Q: The target is a TIGR01244 family phosphatase from Gammaproteobacteria, with this sequence: MDIRKLDDTLSVSPQVTPADVEQIAKAGFRTLISNRPEGEGADQPATDELADAARKHGLDWVYMPVAPGNITDADIANFRQFLESAAGPALAFCRTGTRCTKLWAFSNAQRGDIDALLRTAGAAGYDLTDQRERMVGLANTR

The starting design is a 65-residue minibinder: NEELKRMAEEIVRLSKPEFETKNKWRYEATYRGKRVILLIIREGNEIAINLREDGIWHYAPFEIQ

Folding the sequences together gives this model.
Amino acid sequence: MDIRKLDDTLSVSPQVTPADVEQIAKAGFRTLISNRPEGEGADQPATDELADAARKHGLDWVYMPVAPGNITDADIANFRQFLESAAGPALAFCRTGTRCTKLWAFSNAQRGDIDALLRTAGAAGYDLTDQRERMVGLANTR
Amino acid sequence: NEELKRMAEEIVRLSKPEFETKNKWRYEATYRGKRVILLIIREGNEIAINLREDGIWHYAPFEIQ
């Protein structure tokens, strides 16, 4: 299990297993979010198994899939505004954690220092420097 | 996704938002004997419906024309 903290409200991870969920709960997370569409990988745990494990350990379960290579403005808005209403802190995962980290960076682009967001993502293992122009665009619209 | 939309429409019709902004509506209601939370989030021509029941958030996006 490989949890990578981005801020006080959100951490990200590569794909987690049903067996990991107890540790996630013990670490203090209250909400577990999948950004990975069902059936994306052959070795991907079933969404229902993860949901059952999350419920068993008192975590809210969220299935909020985002297509690889196509994160839309609506995806960003829903992720940002949902997290404002979710029981925190949350752990989000996809295959590698990259989509989750992009959602976080895009969600914070309007309020944050873009260079700081990119450095935080990089420290967590996610090189998002190729996303700078999009983040600048998001910052200018809101 | 059609069932989630129908549930959301019924909750909206029968209750008032606990919290409302330009792009976000939050309802806390009893639906078929269970406490639920409904979050409706709008961005451009899309609405995301998020419904919490028994610790599970059901999510679907819908496009408005």
């Amino acid at each position: 299990m490989d949890i990578r903290k981005l801020d006080d409200t959100l951490s990200v991870s590569p794909q987690v297993t049903p067996a990991d969920v107890e540790q996630i709960a013990k670490a203090g997370f209250r909400t577990l979010i999948s950004n990975r569409p069902e059936g994306e990988g052959a070795d991907q745990p079933a969404t229902d198994e993860l949901a059952d494990a999350a419920r068993k350990h008192g975590l809210d379960w969220v299935y909020m899939p985002v297509a690889p290579g196509n994160i839309t403005d609506a995806d960003i808005a829903n992720f940002r505004q949902f997290l404002e209403s979710a029981a925190g802190p949350a752990l989000a995962f996809c295959r590698t954690g990259t989509r989750c980290t992009k959602l976080w960076a895009f969600s914070n682009a309007q309020r944050g220092d873009i260079d700081a967001l990119l450095r935080t993502a990089g420290a967590a293992g996610y090189d998002l420097t190729d996303q700078r122009e999009r983040m600048v665009g998001l910052a200018n619209t809101r | 996704n059609e069932e989630l939309k129908r549930m959301a429409e019924e909750i909206v019709r029968l209750s008032k938002p606990e919290f409302e902004t330009k792009n976000k509506w939050r309802y806390e209601a009893t639906y078929r004997g269970k406490r639920v939370i409904l979050l409706i989030i709008r961005e451009g021509n899309e609405i995301a419906i998020n419904l919490r029941e028994d610790g599970i958030w059901h999510y679907a996006p819908f496009e408005i024309q």

Where do they meet?

A: The site spans a target strand, Asp60 to Tyr63, the adjoining Met64, and a helix bearing Asp73, Ala74, Ala77, Asn78, Gln81, Phe82, Glu84 and Ser85. The binder lays its sheet against that helix and pairs with the strand through backbone hydrogen bonds to target Trp61. However plausible they seem, all the structures and binding effects here are computed, not measured.

Q: What do K24L and I41T do in the first round?

A: Predicted binding is greatly reduced. In the starting design, binder Lys24 forms a salt bridge with target Glu84 and hydrogen bonds to Ser85 and the backbone of Gln81, while binder Ile41 rests against target Asn78 and Gln81. Leucine cannot make those polar bonds, and threonine offers less nonpolar surface. The variant has no reliable bound model, and either mutation could be responsible.

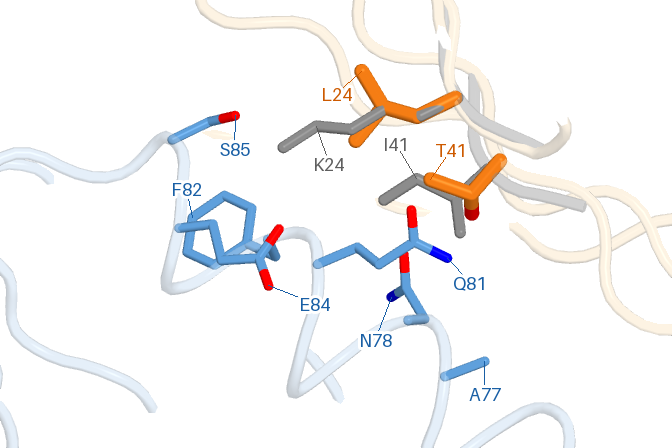
K24L and I41T are overlaid on the earlier pose near target Asn78, Gln81, Glu84 and Ser85, with old side chains gray, new ones orange and target residues blue. These views use one predicted model apiece and draw its polar contacts as dashes; some don't hold up in repeat predictions, and the text doesn't count them.

Q: How about K24I with D54N?

A: This pair falls far below the starting design in silico and cannot be placed with confidence. Binder Asp54, in a loop, only grazes target Arg55, so the likelier cause is the loss of lysine's charged tip at binder position 24.

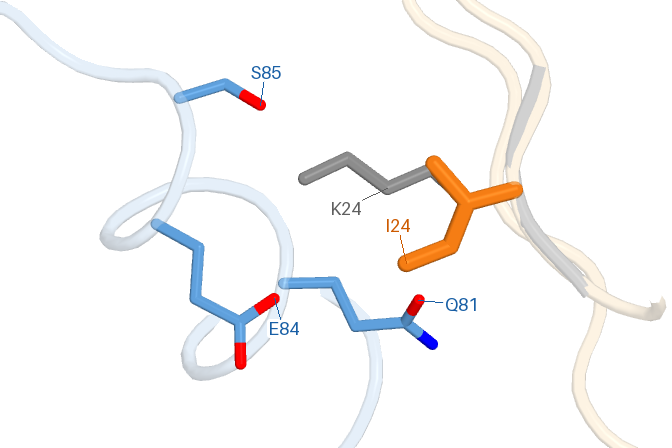
K24I is overlaid on the earlier pose beside target Gln81, Glu84 and Ser85.

Q: And K24M alone?

A: Predicted binding drops sharply, and the starting design remains the current lead. No dependable complex emerges, but this round isolates the position. Methionine is long and flexible like lysine, which suggests that lying along target Gln81 is not enough without an amino group to engage Glu84 and its neighbors.

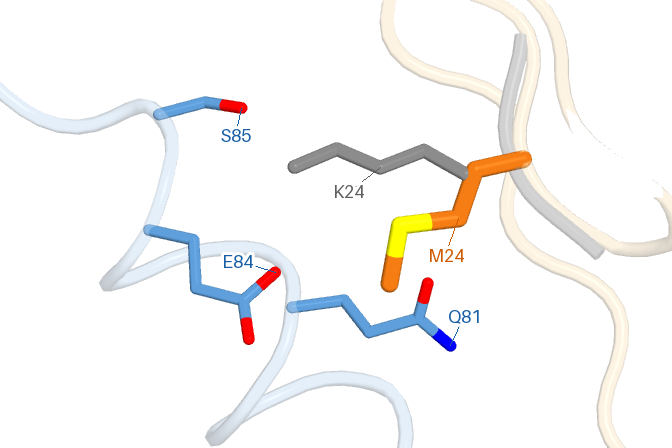
K24M is superimposed on the earlier pose by target Gln81, Glu84 and Ser85.

Q: What comes of N23S with L39M?

A: It underperforms heavily in silico. The binder's loop residue Asn23 merely brushes target Gln81, whereas Leu39, on its third strand, sits against target Phe82 and Ser85. Flexible methionine may fill that space less well than branched leucine, though with paired mutations and no trustworthy pose, that is conjecture.

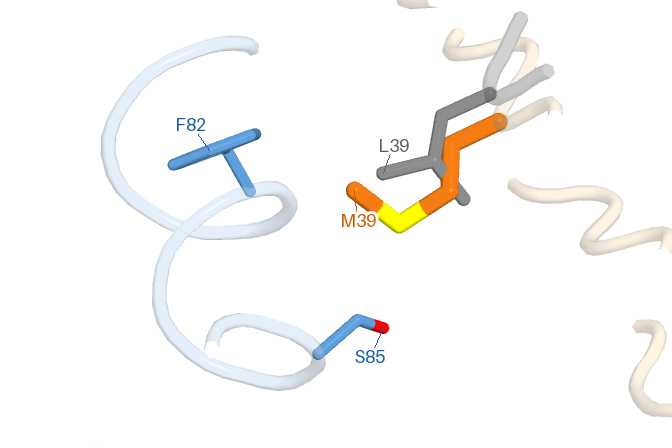
L39M is shown with target Phe82 and Ser85.

Q: What does E43H do?

A: Predicted binding is improved, and this variant becomes the current lead. Glu43, on the binder's third strand, lies against target Asp73, Ala74 and Ala77, bringing its negative charge close to that of Asp73. Histidine touches the same residues but is mostly neutral, so relief of that repulsion probably explains the gain.

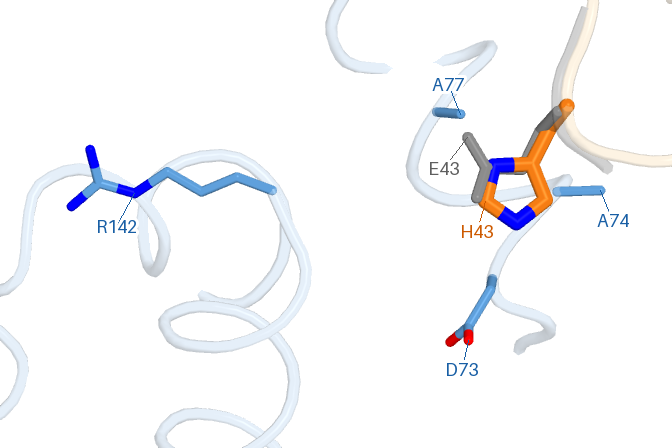
E43H is shown with target Asp73, Ala74, Ala77 and Arg142.

Q: What if that position then takes H43L?

A: Predicted binding is much reduced, with no credible docking to replace histidine's contacts with target Asp73, Ala74 and Ala77. Leucine also avoids the charge clash, so neutrality alone seems insufficient. A polar side chain may be easier to accommodate next to the aspartate.

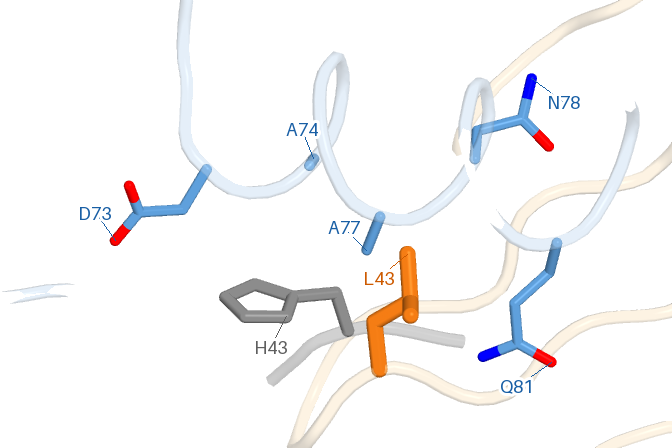
H43L appears among target Asp73, Ala74, Ala77, Asn78 and Gln81.

Q: And H43Y together with W57N?

A: The variant underperforms the current lead by a wide margin in silico, and its placement is uncertain. Binder Trp57, on the fifth strand, hydrogen bonds to target Asp60, nestles against Val62 and Phe82, and pairs its backbone with Trp61. Asparagine cannot cover that nonpolar surface, while tyrosine may be too bulky for the space His43 occupies. Their effects cannot be separated.

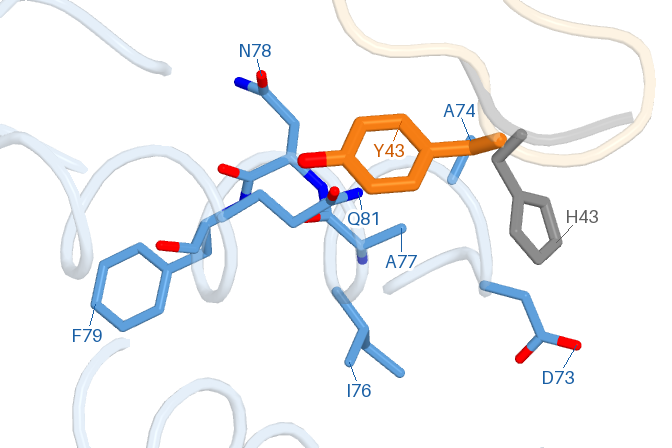
H43Y is overlaid on the earlier pose near target Asp73, Ala74, Ala77 and Asn78.

Q: How does W57V fare by itself?

A: It brings a large reduction in predicted binding, with no convincing bound arrangement. Valine is hydrophobic, suits strands and could in principle keep the backbone pairing. The loss therefore points to tryptophan's broad ring, which reaches target Val62 and Phe82 while donating a hydrogen bond to Asp60.

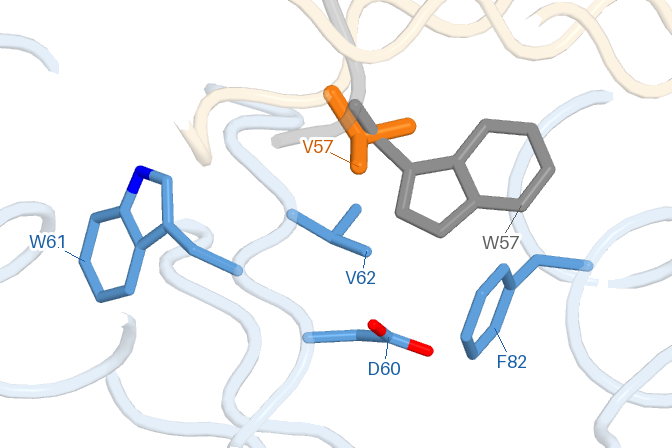
W57V is shown with target Asp60, Trp61, Val62 and Phe82.

Q: What about K24M combined with A48G?

A: Predicted binding is far weaker than the current lead's, and the pose is unresolved. Ala48, on the binder's fourth strand, touches target Asn78; glycine removes its methyl group and may loosen the strand. However, K24M gives up the salt bridge to target Glu84 and is damaging alone, so this says little about glycine.

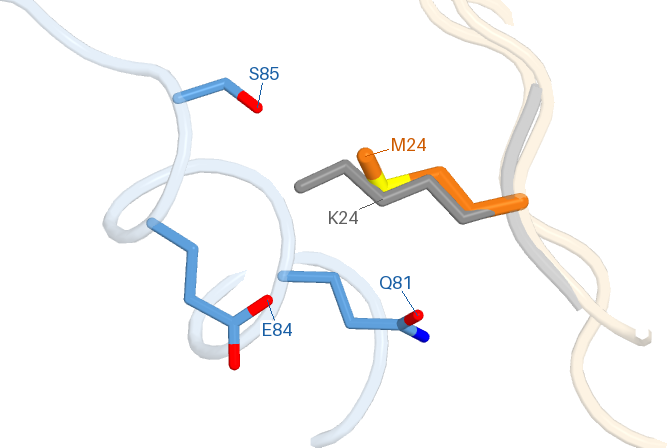
K24M is laid onto the earlier pose next to target Gln81, Glu84 and Ser85.

Q: What happens with I41V and E46I?

A: The pair outperforms in silico and joins His43 in the current lead. Binder Val41 keeps contact with target Asn78 and Gln81 but no longer reaches Phe82, as Ile41 does in the preceding lead. On the fourth strand, Ile46 meets target Ala74 just as Glu46 does, and a nonpolar, strand-favoring residue plausibly suits that methyl group better. Elsewhere, binder Lys24 shifts its hydrogen bond from the backbone of target Gln81 to the side chain and loses its bond to Ser85, which binder Leu39 also stops touching. Neither mutation can take sole credit.

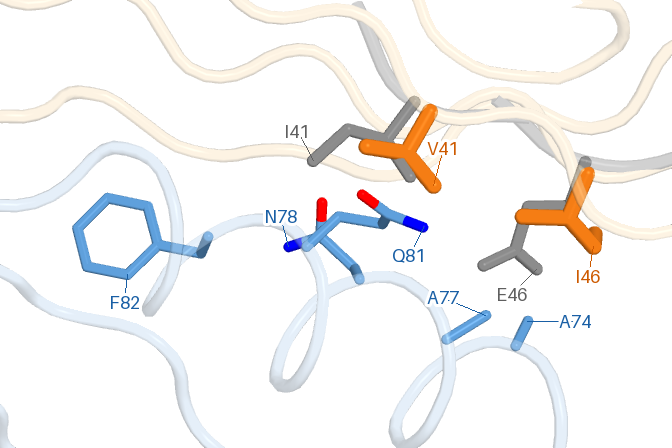
I41V and E46I are shown with target Ala74, Ala77, Asn78, Gln81 and Phe82.

Q: How do K24S and Y59R compare with that?

A: They reduce predicted binding severely, leaving no reliable complex to inspect. Serine is short and uncharged, so it cannot reproduce the salt bridge to target Glu84. Binder Tyr59, on the fifth strand, lies against target Met64, Pro65 and Asn78, a partly nonpolar patch that may suit arginine poorly. Either change could account for the drop.

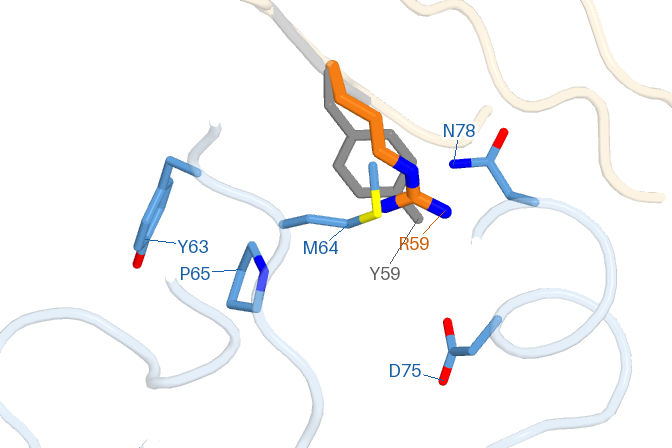
Y59R is overlaid on the earlier pose near target Met64, Pro65 and Asn78.

Q: And L39K with N50S?

A: This variant also trails far behind in silico, without a well-defined pose. In the current lead, binder Leu39 and Asn50 both touch target Phe82, and Asn50 hydrogen bonds to target Asn78. Placing a charge beside the aromatic ring while shortening its other partner probably leaves it poorly covered.

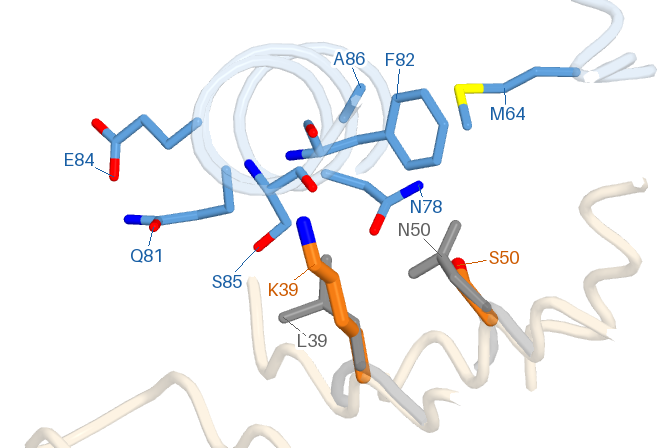
L39K and N50S are superimposed on the earlier pose near target Met64, Asn78, Phe82 and Ser85.

Q: What do D54N and G55R bring?

A: Predicted binding is essentially unchanged, so neither is kept. Binder Asp54 has a backbone hydrogen bond to target Arg55, which Asn54 only skims. The binder's new arginine retains glycine's backbone pairing with target Trp61, contacts target Arg55, Gly58 and Leu59, hydrogen bonds to the Gly58 backbone and forms a salt bridge with Asp60. Binder Lys24 regains its earlier hydrogen bonds and Ile56 meets target Trp61, while binder Tyr59 leaves target Pro65.

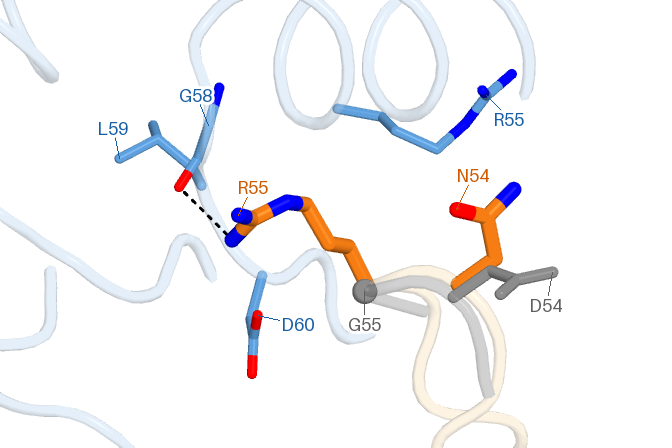
G55R and D54N are shown with target Arg55, Gly58, Leu59 and Asp60.

Q: And G55R without its partner?

A: It comes out about level in silico, and the current lead keeps Gly55. The arginine makes much the same contacts, apart from target Leu59, and the gains at binder Lys24 and Ile56 recur. D54N therefore does not seem to be masking a benefit. The contacts do not explain the tie, though exposed salt bridges often barely repay the cost of shedding water and fixing a flexible side chain.

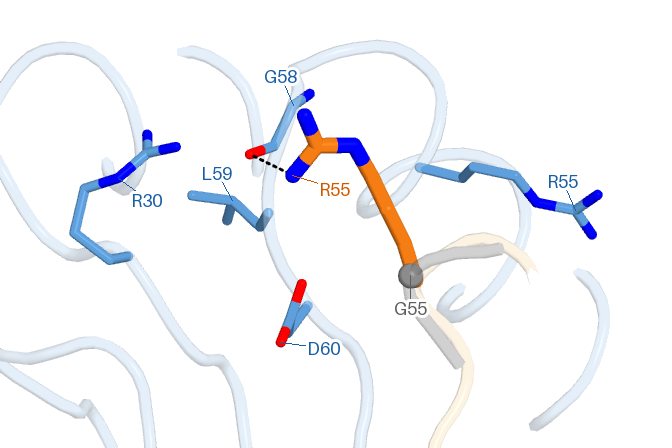
G55R appears with target Arg30, Arg55, Gly58, Leu59 and Asp60.

Q: What follows from N23D and N50F?

A: Predicted binding improves, and both mutations enter the current lead. On the binder's fourth strand, Phe50 gives up asparagine's hydrogen bond to target Asn78 but lies against Met64, Asn78 and Phe82. Binder Asp23 just grazes target Gln81, where Asn23 has no lasting contact. Binder Lys24 recovers its bonds to target Ser85 and the Gln81 backbone, and binder Leu39 moves from target Phe82 to Ser85. The binder's Val41 and Tyr59 lose touch with target Asn78 and Pro65, respectively. Filling the nonpolar patch with a ring seems the likeliest benefit, but no variant isolates it.

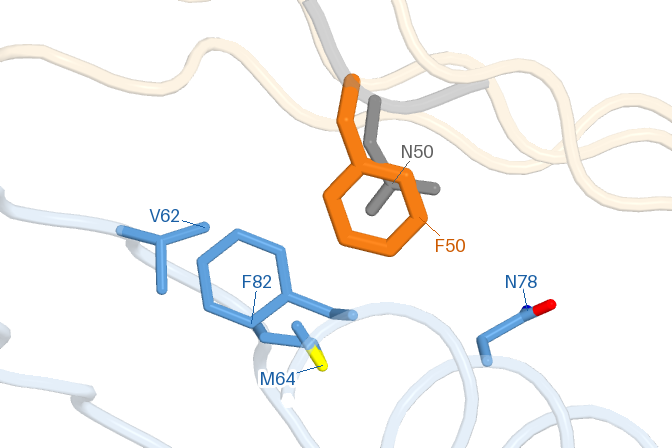
N50F is shown with target Val62, Met64, Asn78 and Phe82.

Q: How about D23L with L39F?

A: Predicted binding is reduced, so both are set aside. Binder Leu23 loses aspartate's glancing contact with target Gln81, and Phe39 meets target Ser85 just as leucine does, gaining no new partner for its bulk. These small differences do not clearly explain the decline.

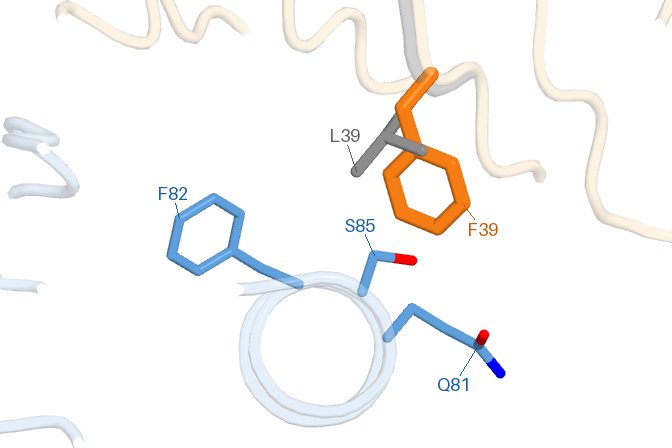
L39F is shown with target Gln81, Phe82 and Ser85.

Q: Which design is best overall?

A: The one carrying N23D, I41V, E43H, E46I and N50F, which far outperforms the start in silico and has a confidently modelled interface: NEELKRMAEEIVRLSKPEFETKDKWRYEATYRGKRVILLIVRHGNIIAIFLREDGIWHYAPFEIQ

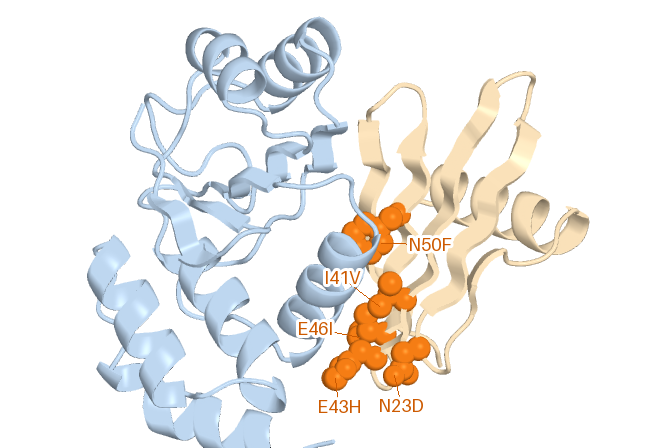
The whole final complex has the target in pale blue and the binder in pale orange, with side chains that differ from the start as orange spheres.

Q: So what does this target want from a binder?

A: The predictions favor lysine at binder position 24 for target Gln81, Glu84 and Ser85, tryptophan at 57 for target Asp60, Val62 and Phe82, and a polar, nonacidic histidine at 43 beside target Asp73. Single mutations support each of these. Evidence from paired mutations is less direct, but favors phenylalanine at binder position 50 against target Met64 and Phe82, branched nonpolar residues at 39, 41 and 46 along the target helix, and keeping the binder's Asp23 and Tyr59.

The predictions argue against removing the charge at binder position 24, shrinking the ring at 57, or placing glutamate or leucine at 43. Backbone pairing with target Trp61 persists in every lead, while extra side-chain contacts from binder position 55 bring no predicted gain.